Mutating a nanobody against a bacterial restriction endonuclease

The target is a bacterial restriction endonuclease, or possibly one domain of it: MYDFKELDNKEFELITRDLLQEEFGINFQTFAAGKDQGIDCLFSVDNNYEIVVQCKHYRNSNFSVLFNKLKKEELKKIKRIKPKRYILVTSLDLTLNNKQKILELFEGLIKDLSDIIDFNSLNNLLNNFPQVKKNYLKLWIKDSDYLEHLLGRQTHNKSKIKLSYF

The starting binder is a nanobody: QVQLVESGGGLVQPGGSLRLSCAASGFTPPIQLMYWVRQAPGKGPEWLSHMGMVLGFTKYTDSVKGRFTISRDNAKNTLYLQMNSLKPDDTAVYYCVARVYDGEIIYYWGQGTQVTVSS

Structure prediction before any mutation:
């Protein structure tokens, strides 16, 4: 299980974008776009921006913090955009009851529970798309130093503990 | 042994319906996405619909949106295409396609099933 605590909000958005582009088979972009100022979302480019993805990355918070943020601030922003489909992605591990509360809050905008993508769903995506996971391993390797580039010879799994002699 | 076997094609009158099936077996690594693609006589392949295998997201090309529905039975490892309100322009060979990653992205194609929409 991959832990997202080492990612900042932008890094979490980028890995989310890459995973969803693979799973959905469509492209997403962040528009700084003055279109909907104050809204930090991914938009489906290939689909006339019909799908909007919002990322909520929390390192040390819980469902209540997420739910209050959604209820107090984000719901009205998403209603202004009027997407045909809204997808919520969070680094939190959500219970079924948590997801049901979010679905009820966004009734008519969230299609079903599969559009609420939590910690476990993100890990399942990472495991199913190793080409994305491979691109982001560098974010979790600090100054061990470009151990991956020293291991550019493609043998690093069996010698990671031995890398001290580099 | 990787296999994709389409079935359910045939001759149908305009306005009719058909359900195509695609049975998948032997995939290692696992399938990432599955697609329905058709090729009409004298034309290039047209991607119609696809489904992601983790979240089940579906997408359709405009010409079939609202008429065609992609679905999957995980227990049978079978992809379906329900085609309603068929038109003569839907006449084509229909292919099931599976995407995997095995150091590179690979697309596996079935042999296709003929759909003919004619009076």
């Amino acid at each position: 299980m991959y832990d997202f605590k080492e990612l900042d909000n932008k890094e979490f958005e980028l890995i989310t974008r890459d995973l969803l582009q693979e799973e959905f088979g469509i492209n997403f972009q962040t528009f700084a776009a003055g279109k909907d100022q104050g809204i930090d979302c991914l938009f489906s480019v290939d689909n006339n921006y019909e799908i909007v993805v919002q990322c909520k990355h929390y390192r040390n918070s819980n469902f209540s913090v997420l739910f209050n943020k959604l209820k107090k601030e984000e719901l009205k922003k998403i209603k202004r955009i009027k997407p045909k489909r809204y997808i919520l992605v969070t680094s939190l591990d959500l219970t079924l009851n948590n997801k049901q509360k979010i679905l009820e809050l966004f009734e008519g905008l969230i299609k079903d529970l599969s559009d609420i993508i939590d910690f476990n769903s993100l890990n399942n995506l990472l495991n199913n798309f190793p080409q994305v996971k491979k691109n982001y391993l560098k974010l979790w390797i600090k100054d061990s130093d470009y151990l991956e580039h020293l291991l550019g010879r493609q043998t690093h799994n069996k010698s990671k503990i031995k890398l001290s002699y580099f | 042994q990787v296999q994709l076997v389409e079935s359910g094609g045939g001759l149908v009158q305009p306005g009719g319906s058909l359900r195509l099936s695609c049975a998948a077996s032997g995939f290692t690594p696992p399938i990432q996405l599955m697609y329905w693609v058709r090729q009409a006589p004298g034309k290039g392949p047209e991607w119609l619909s696809h489904m992601g295998m983790v979240l089940g997201f579906t997408k359709y090309t405009d010409s079939v949106k609202g008429r065609f529905t992609i679905s999957r039975d995980n227990a049978k490892n079978t992809l379906y295409l329900q085609m309603n309100s068929l038109k003569p322009d839907d006449t084509a060979v229909y292919y099931c396609v599976a995407r995997v990653y095995d150091g590179e992205i690979i697309y596996y194609w079935g042999q296709g099933t003929q759909v003919t929409v004619s009076s």

The nanobody starts out facing the target's acidic E22 and E23, a hydrophobic patch that includes F24, I26 and I51, and a largely helical stretch from N124 to Q131. Residues are numbered sequentially along each chain, not by an antibody scheme. All structures and binding outcomes here are computed predictions, not laboratory measurements. Each trial mutates the running best, initially the starting design.

What happens with I31→Q, in the binder's CDR1? The variant is predicted to bind far more weakly. I31 only grazes the target's N128, yet with glutamine the binder cannot be placed reliably. So slight a contact does not explain the loss; the isoleucine may help shape its own loop.

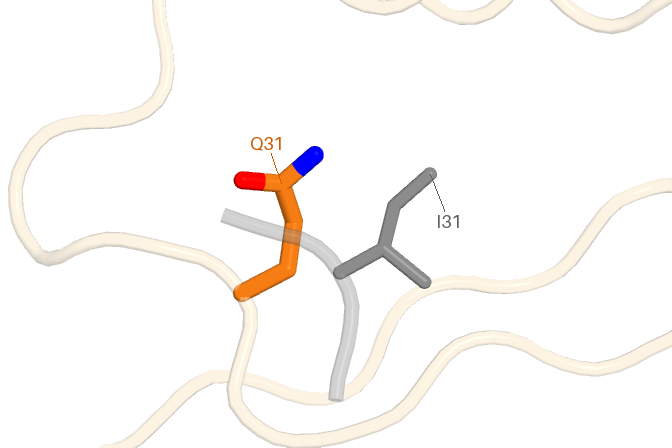
I31→Q, with the old side chain gray and the new one orange; target residues, blue in close-ups, are too distant to appear here. Dashes in these pictures mark polar contacts in a single prediction; some don't hold up in repeat predictions, and the text doesn't count them.

How does the binder fare with L33→V in CDR1 and G56→D in CDR2? The pair is predicted to be severely damaging. L33 rests against the target's F129, and the G56 backbone hydrogen-bonds to the target's E23, but the variant has no trustworthy pose to compare. Aspartate might repel E23 and the shorter valine might fall short of F129, though their effects cannot be separated.

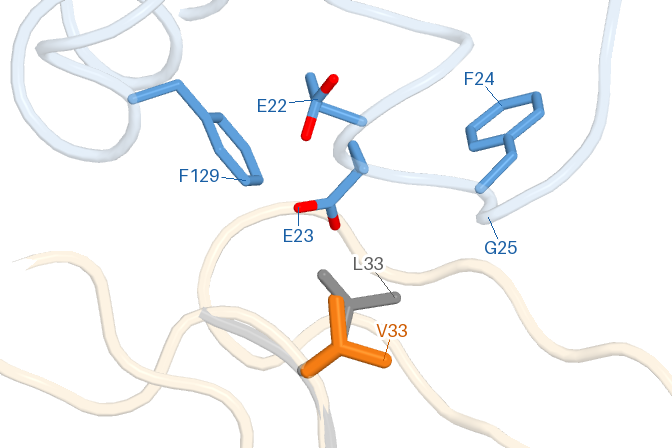
L33→V, laid onto the earlier design's pose, with target residues E22 to G25 and F129.

What does L33→K do alone? It is predicted to be damaging. The leucine's contact with the target's F129 gives way to a hydrogen bond to the target's E22 backbone. The pose shifts, and the binder's K59 reaches the target's G25 and Y49. These gains apparently do not make up for the lost packing in this setting.

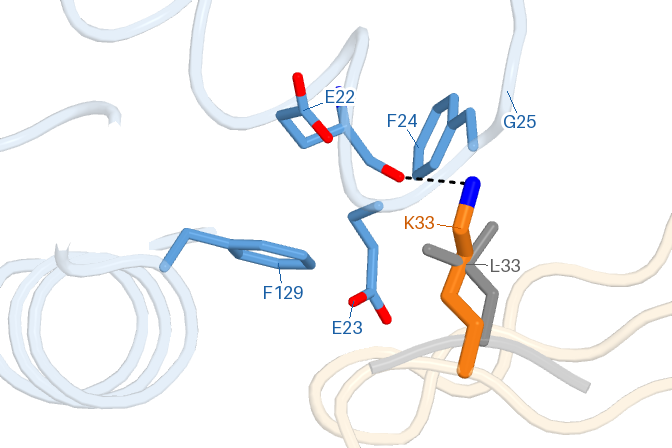
L33→K beside target residues E22 to G25 and F129.

What comes of K59→Y in CDR2? This design is predicted to bind more tightly, and it becomes the running best. Lysine lies against the target's I26, whereas tyrosine covers both I26 and F24. The binder shifts, and its F57 trades the target's I51 for I87. An aromatic ring probably suits this hydrophobic patch better than a flexible, charged chain.

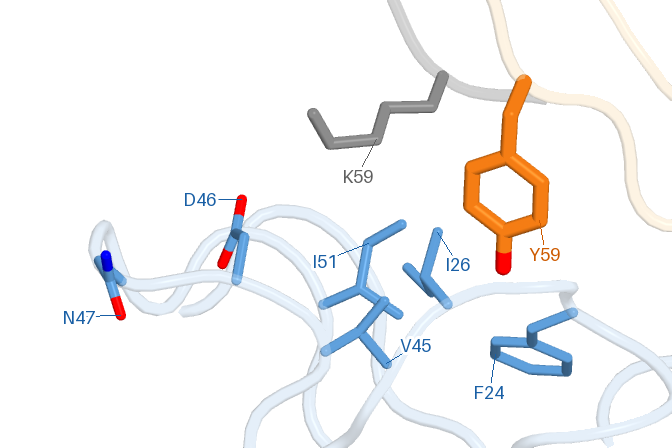
K59→Y with target residues including F24, I26, V45 and I51.

With Y59 in place, what is the effect of F57→Q in CDR2? It is predicted to be highly damaging. The phenylalanine sits among the target's F24, R85, I87 and I117. Glutamine still touches F24 and forms hydrogen bonds to the target's R85 and D115, but loses both isoleucines. Polar bonds seem a poor substitute for the ring's broad packing.

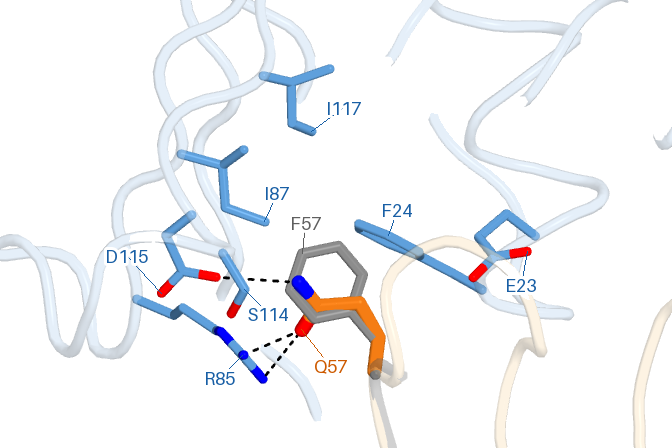
F57→Q with target residues including F24, R85, I87, D115 and I117.

What if L33→R is combined with Y101→W in CDR3? The combination is predicted to be advantageous, and both mutations join Y59 in the running best. Position 33 leaves the target's F129 to hydrogen-bond with its E22 backbone and lie against its G25. Tryptophan keeps the tyrosine's contacts with the target's P130 and Q131, while the binder's F57 moves from the target's I87 back to I51. Arginine's contact with G25, which lysine did not make, or tryptophan's larger ring could be helping, but neither mutation can be credited alone.

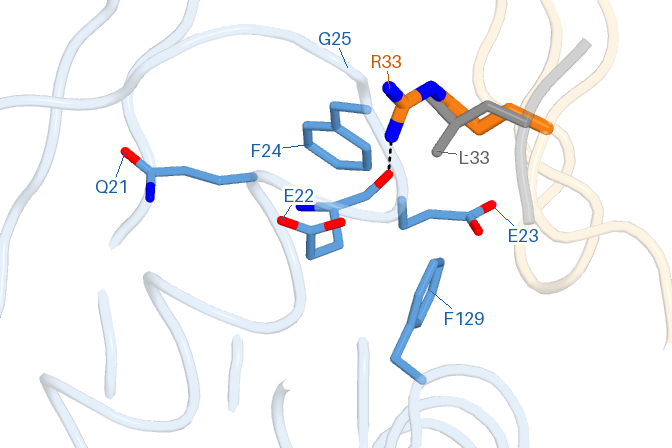
L33→R beside target residues Q21 to G25 and F129.

How do W101→Y and I105→P, both in CDR3, affect the design? It is predicted to bind much more weakly. In the running best, I105 pairs its backbone with the target's K158 and K160 and touches S159. Proline keeps none of this, and tyrosine holds the target's Q131 but not P130. The pose shifts, and the binder's E104 and I106 lose the target's K160 and K162, respectively. Proline has no backbone NH to donate, making it a likely cause, although the reversion may contribute.

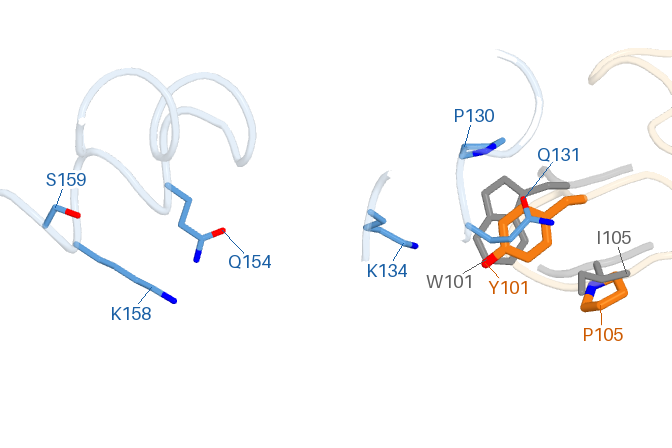
W101→Y and I105→P with target residues including P130, Q131, K158 and S159.

What about F57→L together with G103→Q in CDR3? These are predicted to be strongly damaging. Leucine keeps the target's F24 but exchanges I26, I51 and R85 for E23 and S114. Position 103 makes no lasting contact before or after. Elsewhere, the binder's Y107 gains the target's I161, and its I105 loses the target's S159. The missing ring is a plausible cause, though replacing glycine could also strain CDR3.

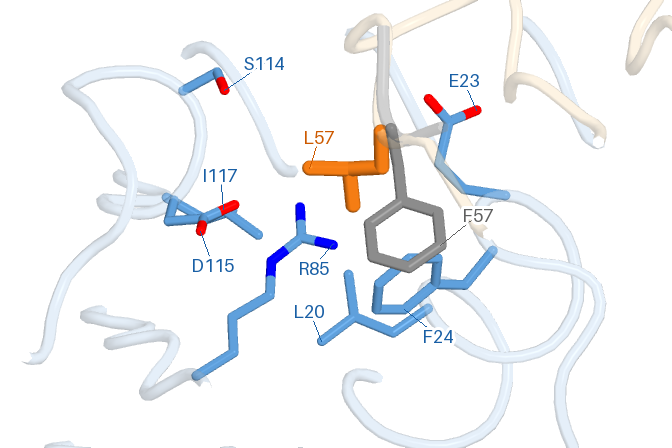
F57→L with target residues including E23, F24, R85 and S114.

What follows from D102→Q and G103→T in CDR3? The variant is predicted to bind more weakly. Neither position holds on to the target in either design, so contacts offer no explanation. The loop may depend on glycine's flexibility or aspartate's charge.

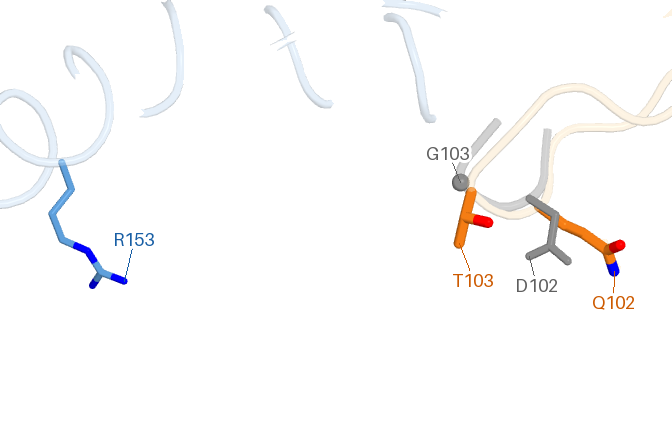
D102→Q and G103→T with the target's R153.

How does the design respond to R33→G plus V54→F in CDR2? The change is predicted to be very damaging. Glycine gives up arginine's hold on the target's E22 and G25. Position 54 keeps its backbone bond to the target's E23 and its contact with N128, but the ring lies against E23 and F129 in place of N124 and L125. The binder's Q111 also gains the target's F166. Either the missing arginine or a ring too bulky for valine's place could be responsible.

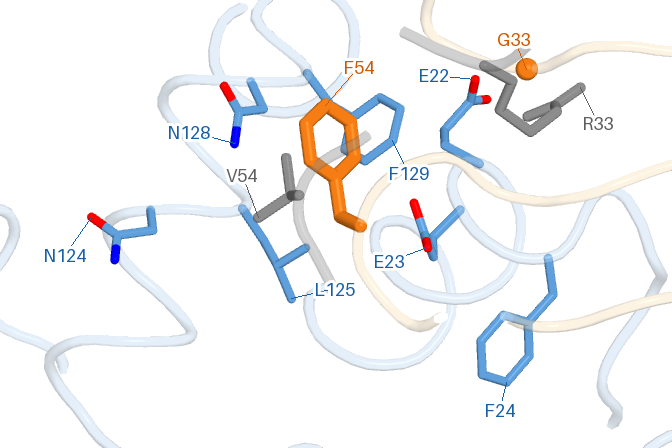
R33→G and V54→F with target residues including E22, E23, N124, L125, N128 and F129.

What does F57→I do by itself? The result is predicted to bind far more weakly. Of the target's F24, I26, I51 and R85, isoleucine reaches only F24. The pose shifts, with the binder's E104 losing its salt bridge to the target's K160 and its I105 slipping off the target's S159. Together with the glutamine and leucine variants, this suggests that position 57 needs the size and flat shape of a ring as well as hydrophobicity.

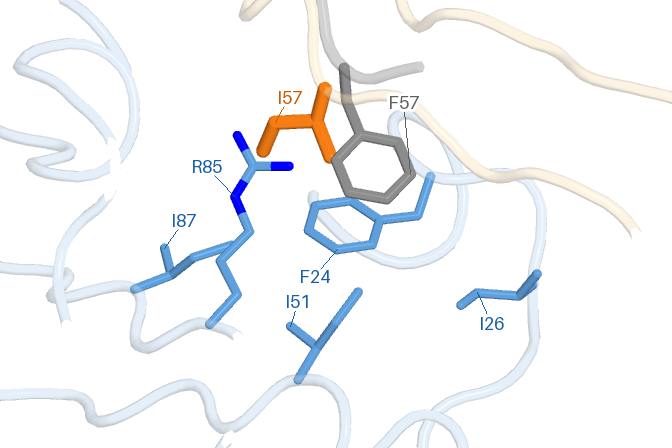
F57→I with target residues F24, I26, I51, R85 and I87.

And if V54→F is paired with R33→K? This too is predicted to be severely damaging. In the running best, R33 bonds to the target's E22 backbone and V54 nestles against the target's N124, L125 and N128; the variant yields no dependable placement. Both trials containing F54 fare badly, which casts suspicion on the ring, but both also remove R33.

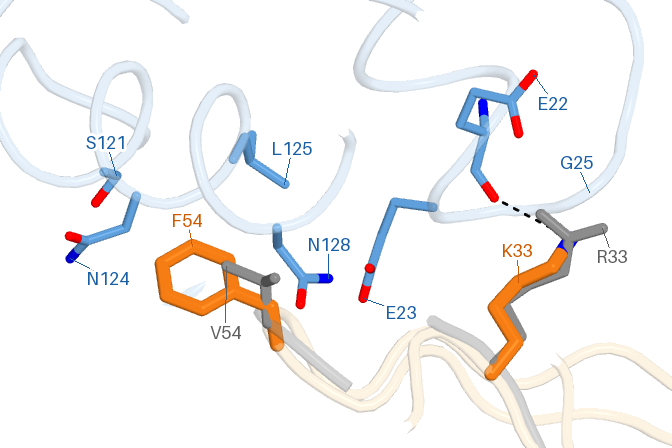
V54→F and R33→K with target residues including E22, G25, N124, L125 and N128.

What is the effect of L55→I in CDR2? It is predicted to be advantageous and is carried into the running best. Like leucine, isoleucine bonds through its backbone to the target's E23 and touches E23, I117 and L125. The new contacts arise elsewhere: the binder's Q1 and Q3 settle against the target's Y165, and its V2 pairs with the Y165 backbone. The different branching may subtly adjust how the binder sits, but the local contacts do not explain the gain.

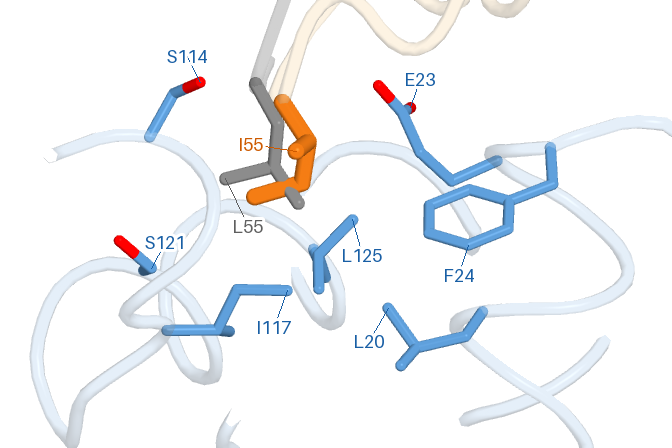
L55→I with target residues including E23, F24, I117 and L125.

How does R99→Y in CDR3 turn out? The design is predicted to bind much more weakly. Arginine forms a salt bridge with the target's E22, while tyrosine offers only a hydrogen bond. In the shifted pose, the binder's R33 and K65 form salt bridges with the target's E22 and E50, and its V54 reaches the target's F129. However, the binder's Q1 and V2 lose contacts with the target's S164 and Y165. The R99 salt bridge may help set the binder's orientation.

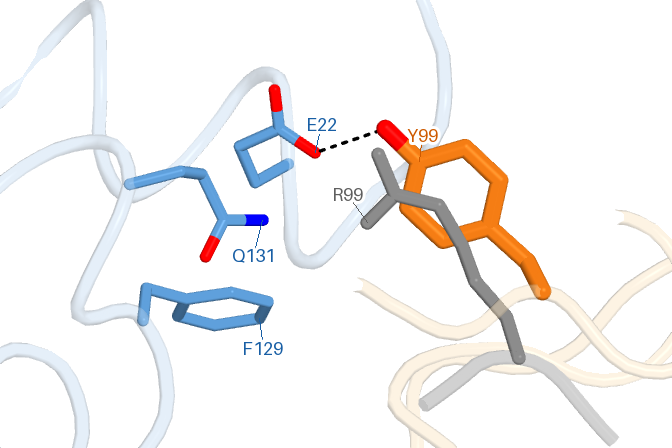
R99→Y with target residues E22, F129 and Q131.

What happens with I106→V in CDR3? It is predicted to be tolerated, with essentially no change, and the running best keeps I106. Both side chains lie against the target's K162, so isoleucine's extra carbon appears to add little.

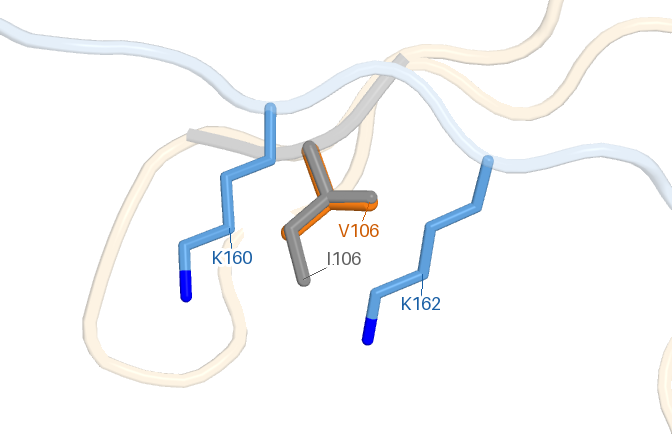
I106→V with target residues K160 and K162.

What does R99→P do? It is predicted to be highly damaging. Proline makes no stable contact in place of the salt bridge to the target's E22. Again the pose shifts, the binder's R33 pairs with E22, and its Q1 and V2 lose contacts with the target's S164 and Y165. That two such different replacements behave alike points to the loss of arginine as the cause.

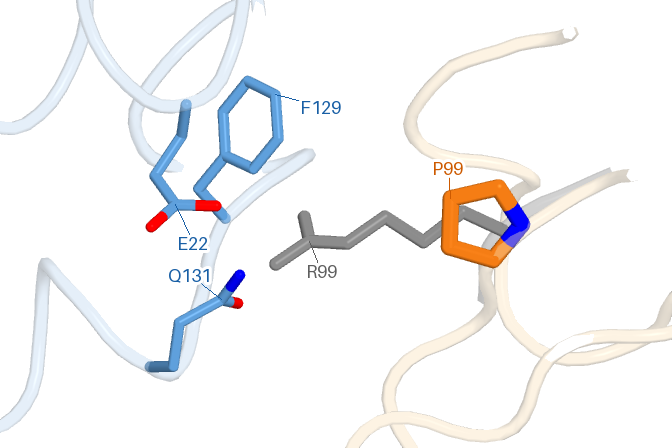
R99→P with target residues E22, F129 and Q131.

The best design overall carries L33→R, L55→I, K59→Y and Y101→W. It has a confidently modelled interface and is predicted to bind far more tightly than the start.

Its sequence is: QVQLVESGGGLVQPGGSLRLSCAASGFTPPIQRMYWVRQAPGKGPEWLSHMGMVIGFTYYTDSVKGRFTISRDNAKNTLYLQMNSLKPDDTAVYYCVARVWDGEIIYYWGQGTQVTVSS

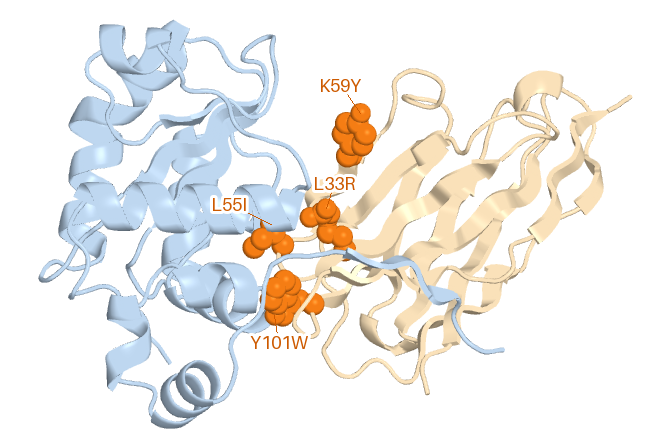
The final complex, with the target pale blue, the binder pale orange and the side chains that differ from the start as orange spheres.

What does this target want from a binder? The predictions favor aromatic side chains at binder positions 57 and 59, over the hydrophobic patch around the target's F24 and I26. They favor compact, branched side chains at 54 and 55, beside the target's L125, while the binder's backbone from 53 to 56 hydrogen-bonds to the target's E23. The target's E22 is best met by a salt bridge from the binder's R99. The binder's R33, at the E22 backbone, and W101, on the target's P130 and Q131, are supported as a pair.

The favored design also pairs backbone to backbone with the target's end segment, K158 to F166, through binder residues V2, I105, Y107 and W109. Beside that pairing, position 106 accepts isoleucine or valine. The predictions argue against removing the ring at 57 or the arginine at 99, against glutamine at 31 and, at least in the starting design, against lysine at 33. On the less direct evidence of paired mutations, they also discourage proline at 105, phenylalanine at 54, aspartate at 56, small residues at 33 and changes at 102 and 103, even though these last two positions make no steady contact with the target.